# Substitutions in a nanobody against a DUF1795 protein

The target is a DUF1795 domain-containing protein from Nonomuraea phyllanthi.

Target sequence: MEKPDFGYAVHVPQGWDESLPDMKISPWETARFGDPADRRHNFTVYRAPTPPIWTASETAERVQARLKATGFGEFQITSAEIDGRAGTRLDGVKRDAGRTWAIRQYFVVAHDVCFTLGFGSFMPEEDDWLFTAMAERFEILALA

Starting nanobody: EVQLVESGGGLVQAGGSLRLSCVASGIDISYFPLAWYRQPPGNERDWVATIAGEETYYADSVKGRFTVSRDNAKNTLYLQMNSLEPEDTATYYCWDAQLKIWGQGTLVTVSS

Here is the predicted structure of the unmutated complex.
Amino acid sequence: MEKPDFGYAVHVPQGWDESLPDMKISPWETARFGDPADRRHNFTVYRAPTPPIWTASETAERVQARLKATGFGEFQITSAEIDGRAGTRLDGVKRDAGRTWAIRQYFVVAHDVCFTLGFGSFMPEEDDWLFTAMAERFEILALA
Amino acid sequence: EVQLVESGGGLVQAGGSLRLSCVASGIDISYFPLAWYRQPPGNERDWVATIAGEETYYADSVKGRFTVSRDNAKNTLYLQMNSLEPEDTATYYCWDAQLKIWGQGTLVTVSS
């Protein structure tokens, strides 16, 4: 699935659908994908201008600090490769009433923007292979 | 403790101007998406304006009259409201779009 107006392409599982957020309310959120038959997980692609001094790693650290303020914890920041480019992976969880919401976010800077691949799951161990495969197949399109 | 606190509301005559502030504490708002919403008496909360990075977005009803801006050093979001109309009467709320958190609101009343 290509998003040429945003400069990327994604591969989502068969049967997943796309919801288009209102970019006036959520201006960096370009697409949200999920399985209508199984609400345990989702995938969101963000596209945001990167301030001149923010690397993918610095962006991940700033996002982590804001998530920590809202109750996420157990963070890990590791190196990642997205479409042949150096990037950063942020993992964290929010635990509430016996449920765990796990996030995995990949940050990559290209063409003066930061792409963020945002994965969420209530069953992160079962979804690890899927999120890894989807991140590996993310493509940054060449400027026309 | 994360808080968004609005101020600057009050009573103003039609055609007047007012500047609202939203001070954030417990989080850094620099560059991240923040928005202004308003709730007219007896009505639903309506989107007014968004700032994200250096980009700004406005509802059609306020374009050309309202300006959203941000002072990162003061961790503060602003809404400059000019050419106010009675229809602008509402409680104005600050909203962090990424974290989905609201401020407490500040009342603006525009009299004819």

The target's site spans a loop and strand from Met23 to Trp28, a proline-rich loop from Pro49 to Trp54, and a helix bearing Arg62 and Arg66. Residues are numbered sequentially along each chain, without an antibody scheme. All structures and effects on binding here come from computational prediction, not laboratory measurement.

## Aspartate 28 to methionine, threonine 50 to arginine

Q: The nanobody's Asp28, in CDR1, forms a salt bridge with target Arg62 and a backbone hydrogen bond to Arg66. Its Thr50, in CDR2, hydrogen-bonds to the backbone of target Lys24. What if they become methionine and arginine?

A: Predicted affinity falls sharply, and no reliable binding arrangement emerges. Lost charge pairing or crowding could be responsible, but this round cannot separate them.

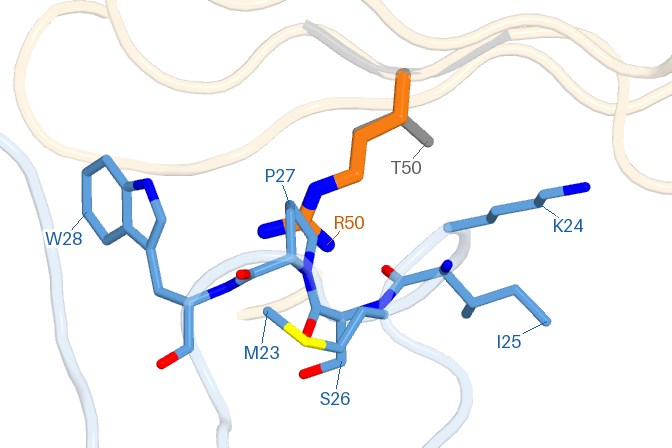
Threonine 50 (gray) to arginine (orange) is overlaid on the earlier pose beside target Met23 to Trp28 (blue). Only one of the repeated predictions is pictured each time, with dashes for its possible hydrogen bonds; the text goes by what most predictions agree on, which may be fewer bonds.

## Phenylalanine 32 to proline

Q: Phe32 in CDR1 nestles among target Trp54, Arg62, Val63 and Arg66. What does proline do here?

A: It is expected to reduce affinity greatly. The nanobody has no dependable placement, perhaps because proline cannot fill the aromatic ring's space.

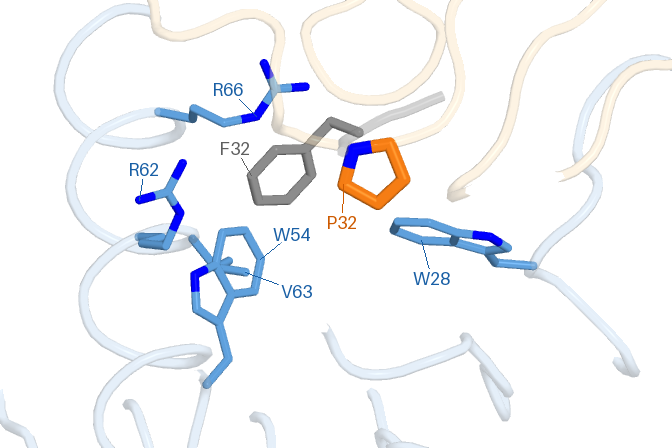
Phenylalanine 32 to proline is overlaid on the earlier pose near target Trp54, Arg62, Val63 and Arg66.

## Tyrosine 31 to threonine

Q: Tyr31 in CDR1 rests against target Pro51 and Trp54. How does threonine compare?

A: Predicted affinity falls steeply, leaving the complex uncertain. Threonine keeps a hydroxyl but is probably too short to reach those rings.

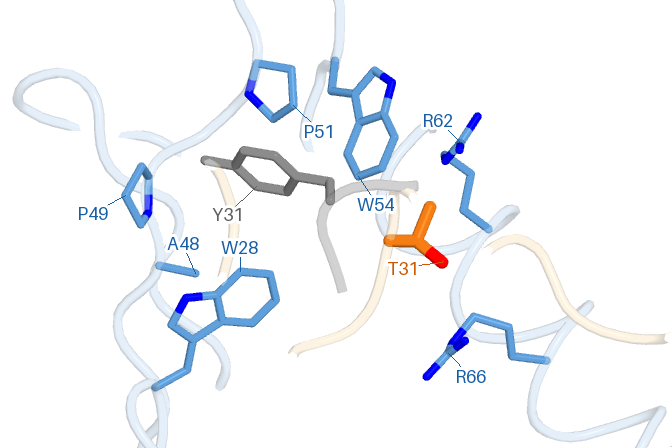
Tyrosine 31 to threonine is overlaid on the earlier pose near target Pro51 and Trp54.

## Phenylalanine 32 to lysine

Q: The nanobody's Phe32 lies between target Trp54 and the helix. What about lysine?

A: A large fall in predicted affinity follows, with no trustworthy placement. Lysine removes the ring, and target Arg62 and Arg66 may repel its charge.

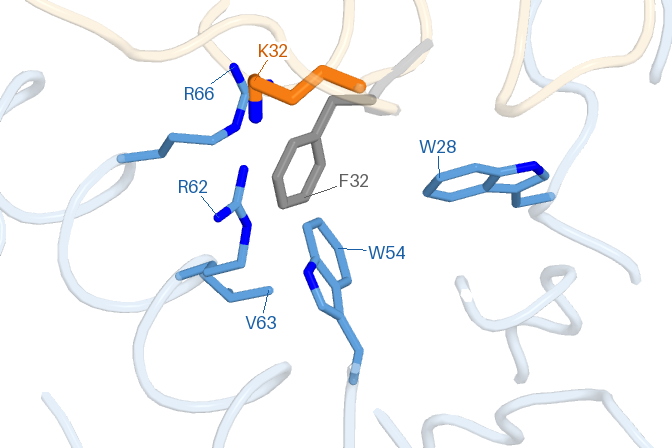
Phenylalanine 32 to lysine is overlaid on the earlier pose near target Trp54, Arg62 and Arg66.

## Glutamine 98 to tyrosine

Q: Gln98 in CDR3 hydrogen-bonds to target Arg66. What happens with tyrosine?

A: The substitution is expected to reduce affinity severely. No clear binding mode remains, possibly because the rigid ring cannot fit where flexible glutamine does.

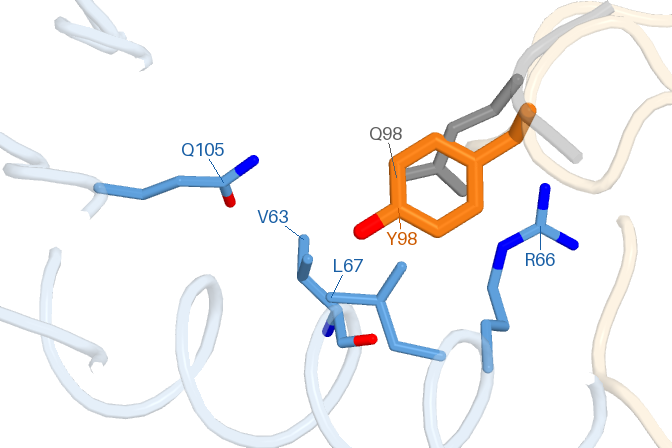
Glutamine 98 to tyrosine is overlaid on the earlier pose near target Val63, Arg66 and Leu67.

## Aspartate 96 to lysine

Q: Asp96 in CDR3 makes a salt bridge with target Arg66. What follows from lysine?

A: Predicted affinity falls a long way, and the docking becomes uncertain. Reversing the charge likely turns attraction into repulsion.

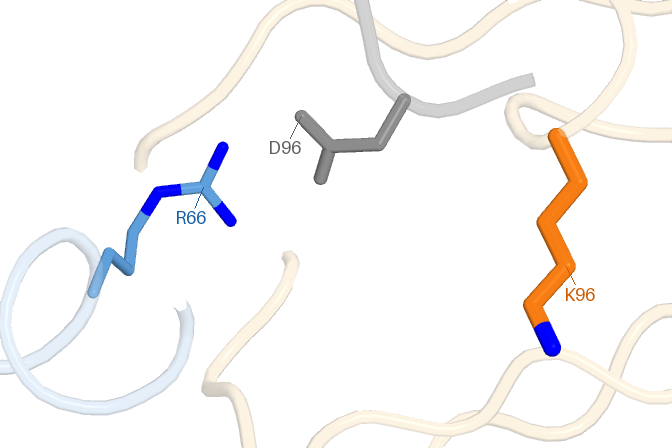
Aspartate 96 to lysine is overlaid on the earlier pose beside target Arg66.

## Serine 30 to arginine

Q: Ser30 in CDR1 only grazes target Trp54. What does arginine bring?

A: It brings a steep fall in predicted affinity and no convincing complex. The slight original contact does not explain this, though added bulk or positive charge near target Arg62 might.

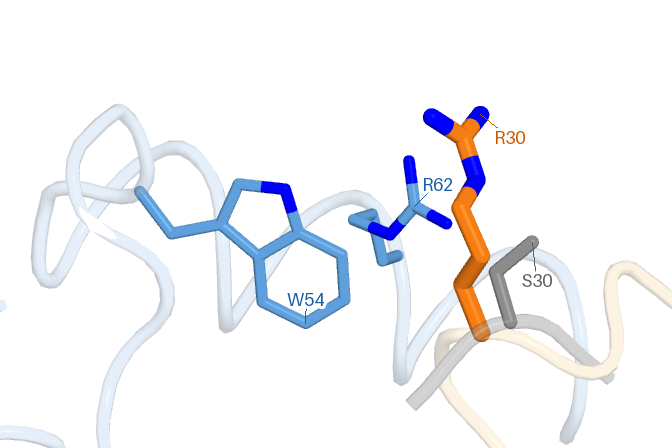
Serine 30 to arginine is overlaid on the earlier pose near target Trp54 and Arg62.

## Threonine 50 to tyrosine

Q: The nanobody's Thr50 hydrogen-bonds to the backbone of target Lys24. How does tyrosine fare?

A: Predicted affinity falls heavily, with no settled placement. Like arginine, tyrosine may be too large for this close approach. The starting nanobody remains the best design so far.

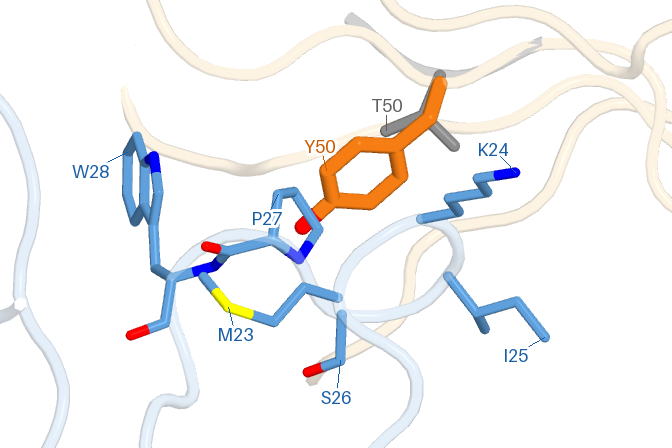
Threonine 50 to tyrosine is overlaid on the earlier pose beside target Met23 to Trp28.

## Isoleucine 27 to tryptophan, leucine 99 to isoleucine

Q: Ile27 in CDR1 brushes target Arg66 and Ala69, while Leu99 in CDR3 leans on target Arg66 and Thr70. What if they become tryptophan and isoleucine?

A: Together they are expected to reduce affinity greatly. Trp27 meets target Arg66 and Ile99 keeps leucine's partners, but the nanobody shifts and its Phe32 loses target Arg62. Either new shape could disturb the fit.

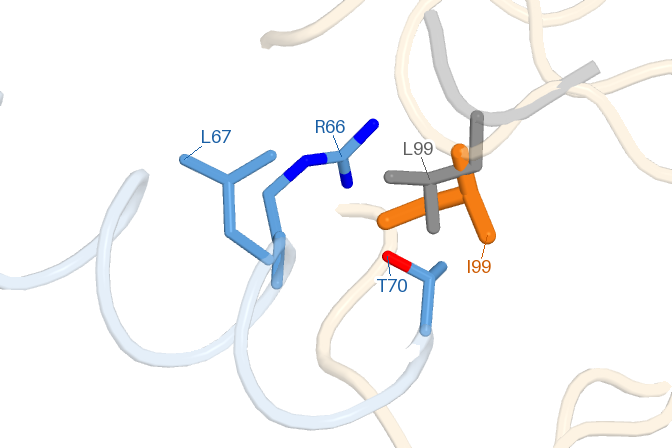
Leucine 99 to isoleucine appears with target Arg66, Leu67 and Thr70.

## Threonine 50 to serine, glutamate 54 to arginine

Q: In CDR2, Thr50 bonds to the backbone of target Lys24, and Glu54 has no lasting target contact. What do serine and arginine do in their places?

A: Predicted affinity rises, and both enter the best design so far. Ser50 keeps the hydrogen bond, while Arg54 finds no consistent partner. The contacts do not explain the gain, and neither substitution can be credited alone.

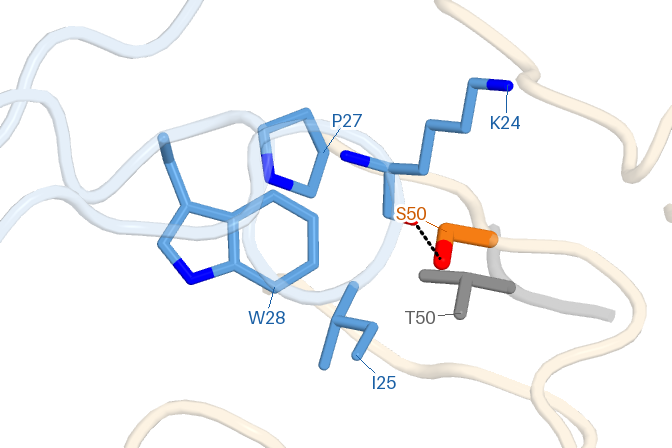
Threonine 50 to serine appears with target Lys24, Ile25, Pro27 and Trp28.

## Tyrosine 31 to phenylalanine

Q: The nanobody's Tyr31 lies against target Pro51 and Trp54. What if it becomes phenylalanine, losing its hydroxyl?

A: Predicted affinity holds about level, so tyrosine stays. Phe31 contacts target Ile53 and Trp54, and a few contacts elsewhere rearrange. Given the threonine result, the ring seems to matter more than the hydroxyl.

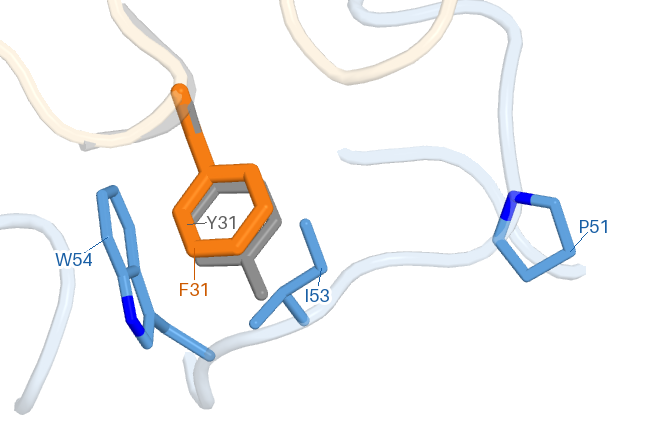
Tyrosine 31 to phenylalanine appears with target Pro51, Ile53 and Trp54.

## Serine 30 to aspartate, phenylalanine 32 to methionine

Q: The nanobody's Ser30 skims target Trp54, and its Phe32 touches both that residue and the helix. How do aspartate and methionine compare?

A: Predicted affinity falls far below that of the best design so far. The nanobody moves, Asp30 has no stable contact, and Met32 retains only target Arg66. Losing the ring is a plausible cause, as with proline and lysine, although aspartate may contribute.

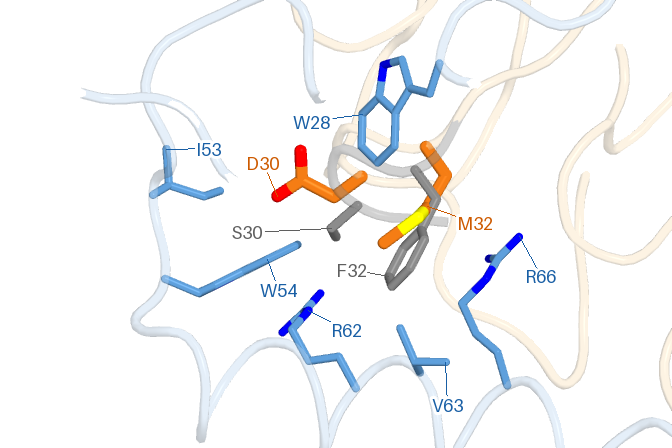
Phenylalanine 32 to methionine and serine 30 to aspartate appear with target Trp54, Arg62, Val63 and Arg66.

## Glycine 53 to tyrosine

Q: Gly53 in CDR2 scarcely reaches target Pro49. What happens with tyrosine?

A: It is expected to enhance affinity and is carried forward. Tyr53 lies along target Pro49, Thr50, Pro51 and Pro52, probably benefiting from the way aromatic rings stack against prolines. Among other changes, the nanobody's Tyr37 gains a hydrogen bond to the backbone of target Ile25, while its Asp28 loses the salt bridge.

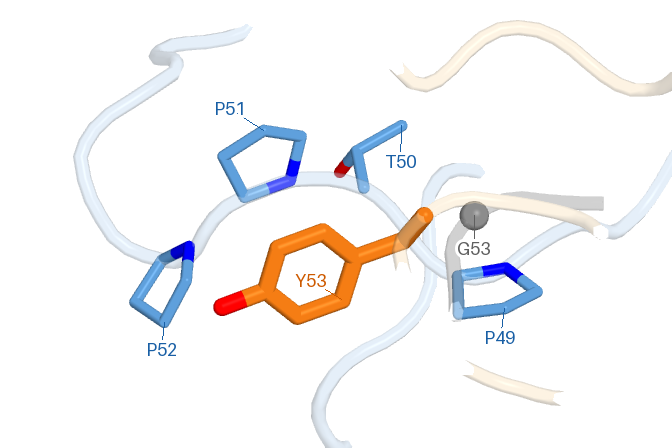
Glycine 53 to tyrosine appears with target Pro49 to Pro52.

## Glutamate 55 to leucine

Q: Glu55 in CDR2 sits against target Pro49. What does leucine change?

A: Predicted affinity is essentially unchanged, and glutamate stays. Leu55 keeps the same contact, suggesting that charge matters little here. Framework Asp46 gains a salt bridge with target Lys24, and framework Trp102 meets target Ile25, without evident net benefit.

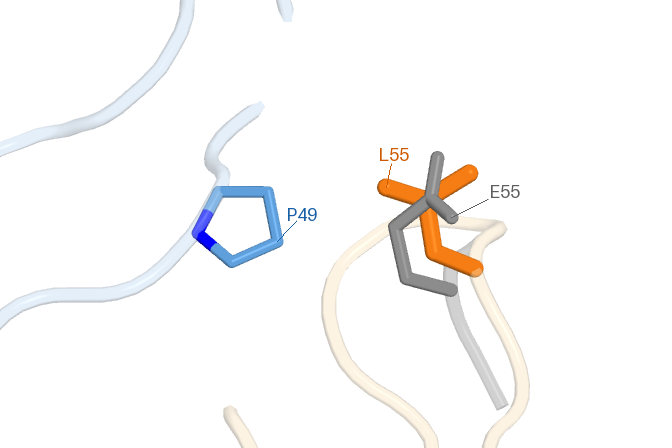
Glutamate 55 to leucine appears with target Pro49.

## Alanine 97 to valine

Q: Ala97 in CDR3 makes glancing contact with target Ser26, Trp28 and Tyr46. How does valine fare?

A: Predicted affinity rises, and the substitution is kept. Val97 presses against target Ser26 and Pro27, plausibly filling a small gap. The nanobody also shifts, restoring its Asp28 salt bridge and losing its Tyr37 hydrogen bond among other changes, so the benefit may not be purely local.

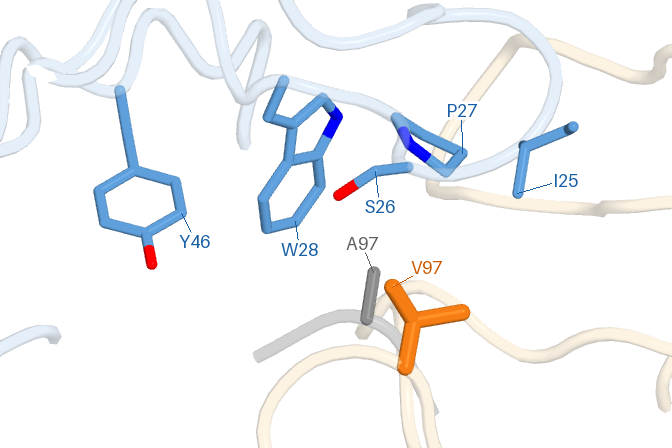
Alanine 97 to valine appears with target Ser26, Pro27, Trp28 and Tyr46.

## What this target wants from a binder

The best design overall combines threonine 50 to serine, glycine 53 to tyrosine, glutamate 54 to arginine and alanine 97 to valine. Its interface is confidently modelled, and its predicted affinity is far above the start's.

Final nanobody: EVQLVESGGGLVQAGGSLRLSCVASGIDISYFPLAWYRQPPGNERDWVASIAYRETYYADSVKGRFTVSRDNAKNTLYLQMNSLEPEDTATYYCWDVQLKIWGQGTLVTVSS

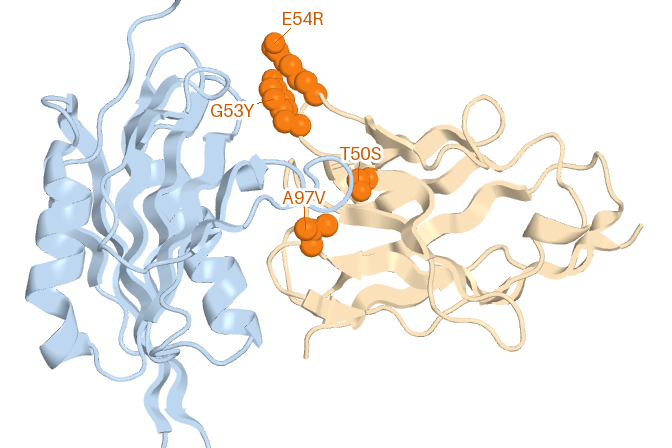
The final complex shows the target in pale blue and the nanobody in pale orange, with substituted side chains as orange spheres.

Around the target's Trp54 and helix, the predictions favor a nanobody with an aromatic ring at 31, phenylalanine at 32 and aspartate at 96, facing target Arg66. The nanobody's Asp28 and Leu99 also contact the helix, though neither is tested alone. At the target's loops, the predictions favor a small hydroxyl side chain at nanobody position 50, valine at 97, and tyrosine at 53 against the prolines. Position 55 accepts glutamate or leucine, and the separate contribution of Arg54 is unknown.

The predictions argue against removing the nanobody's rings at 31 or 32, placing positive charge at 30, 32 or 96 near the target's arginines, and putting a bulky side chain such as tyrosine at 50 or 98.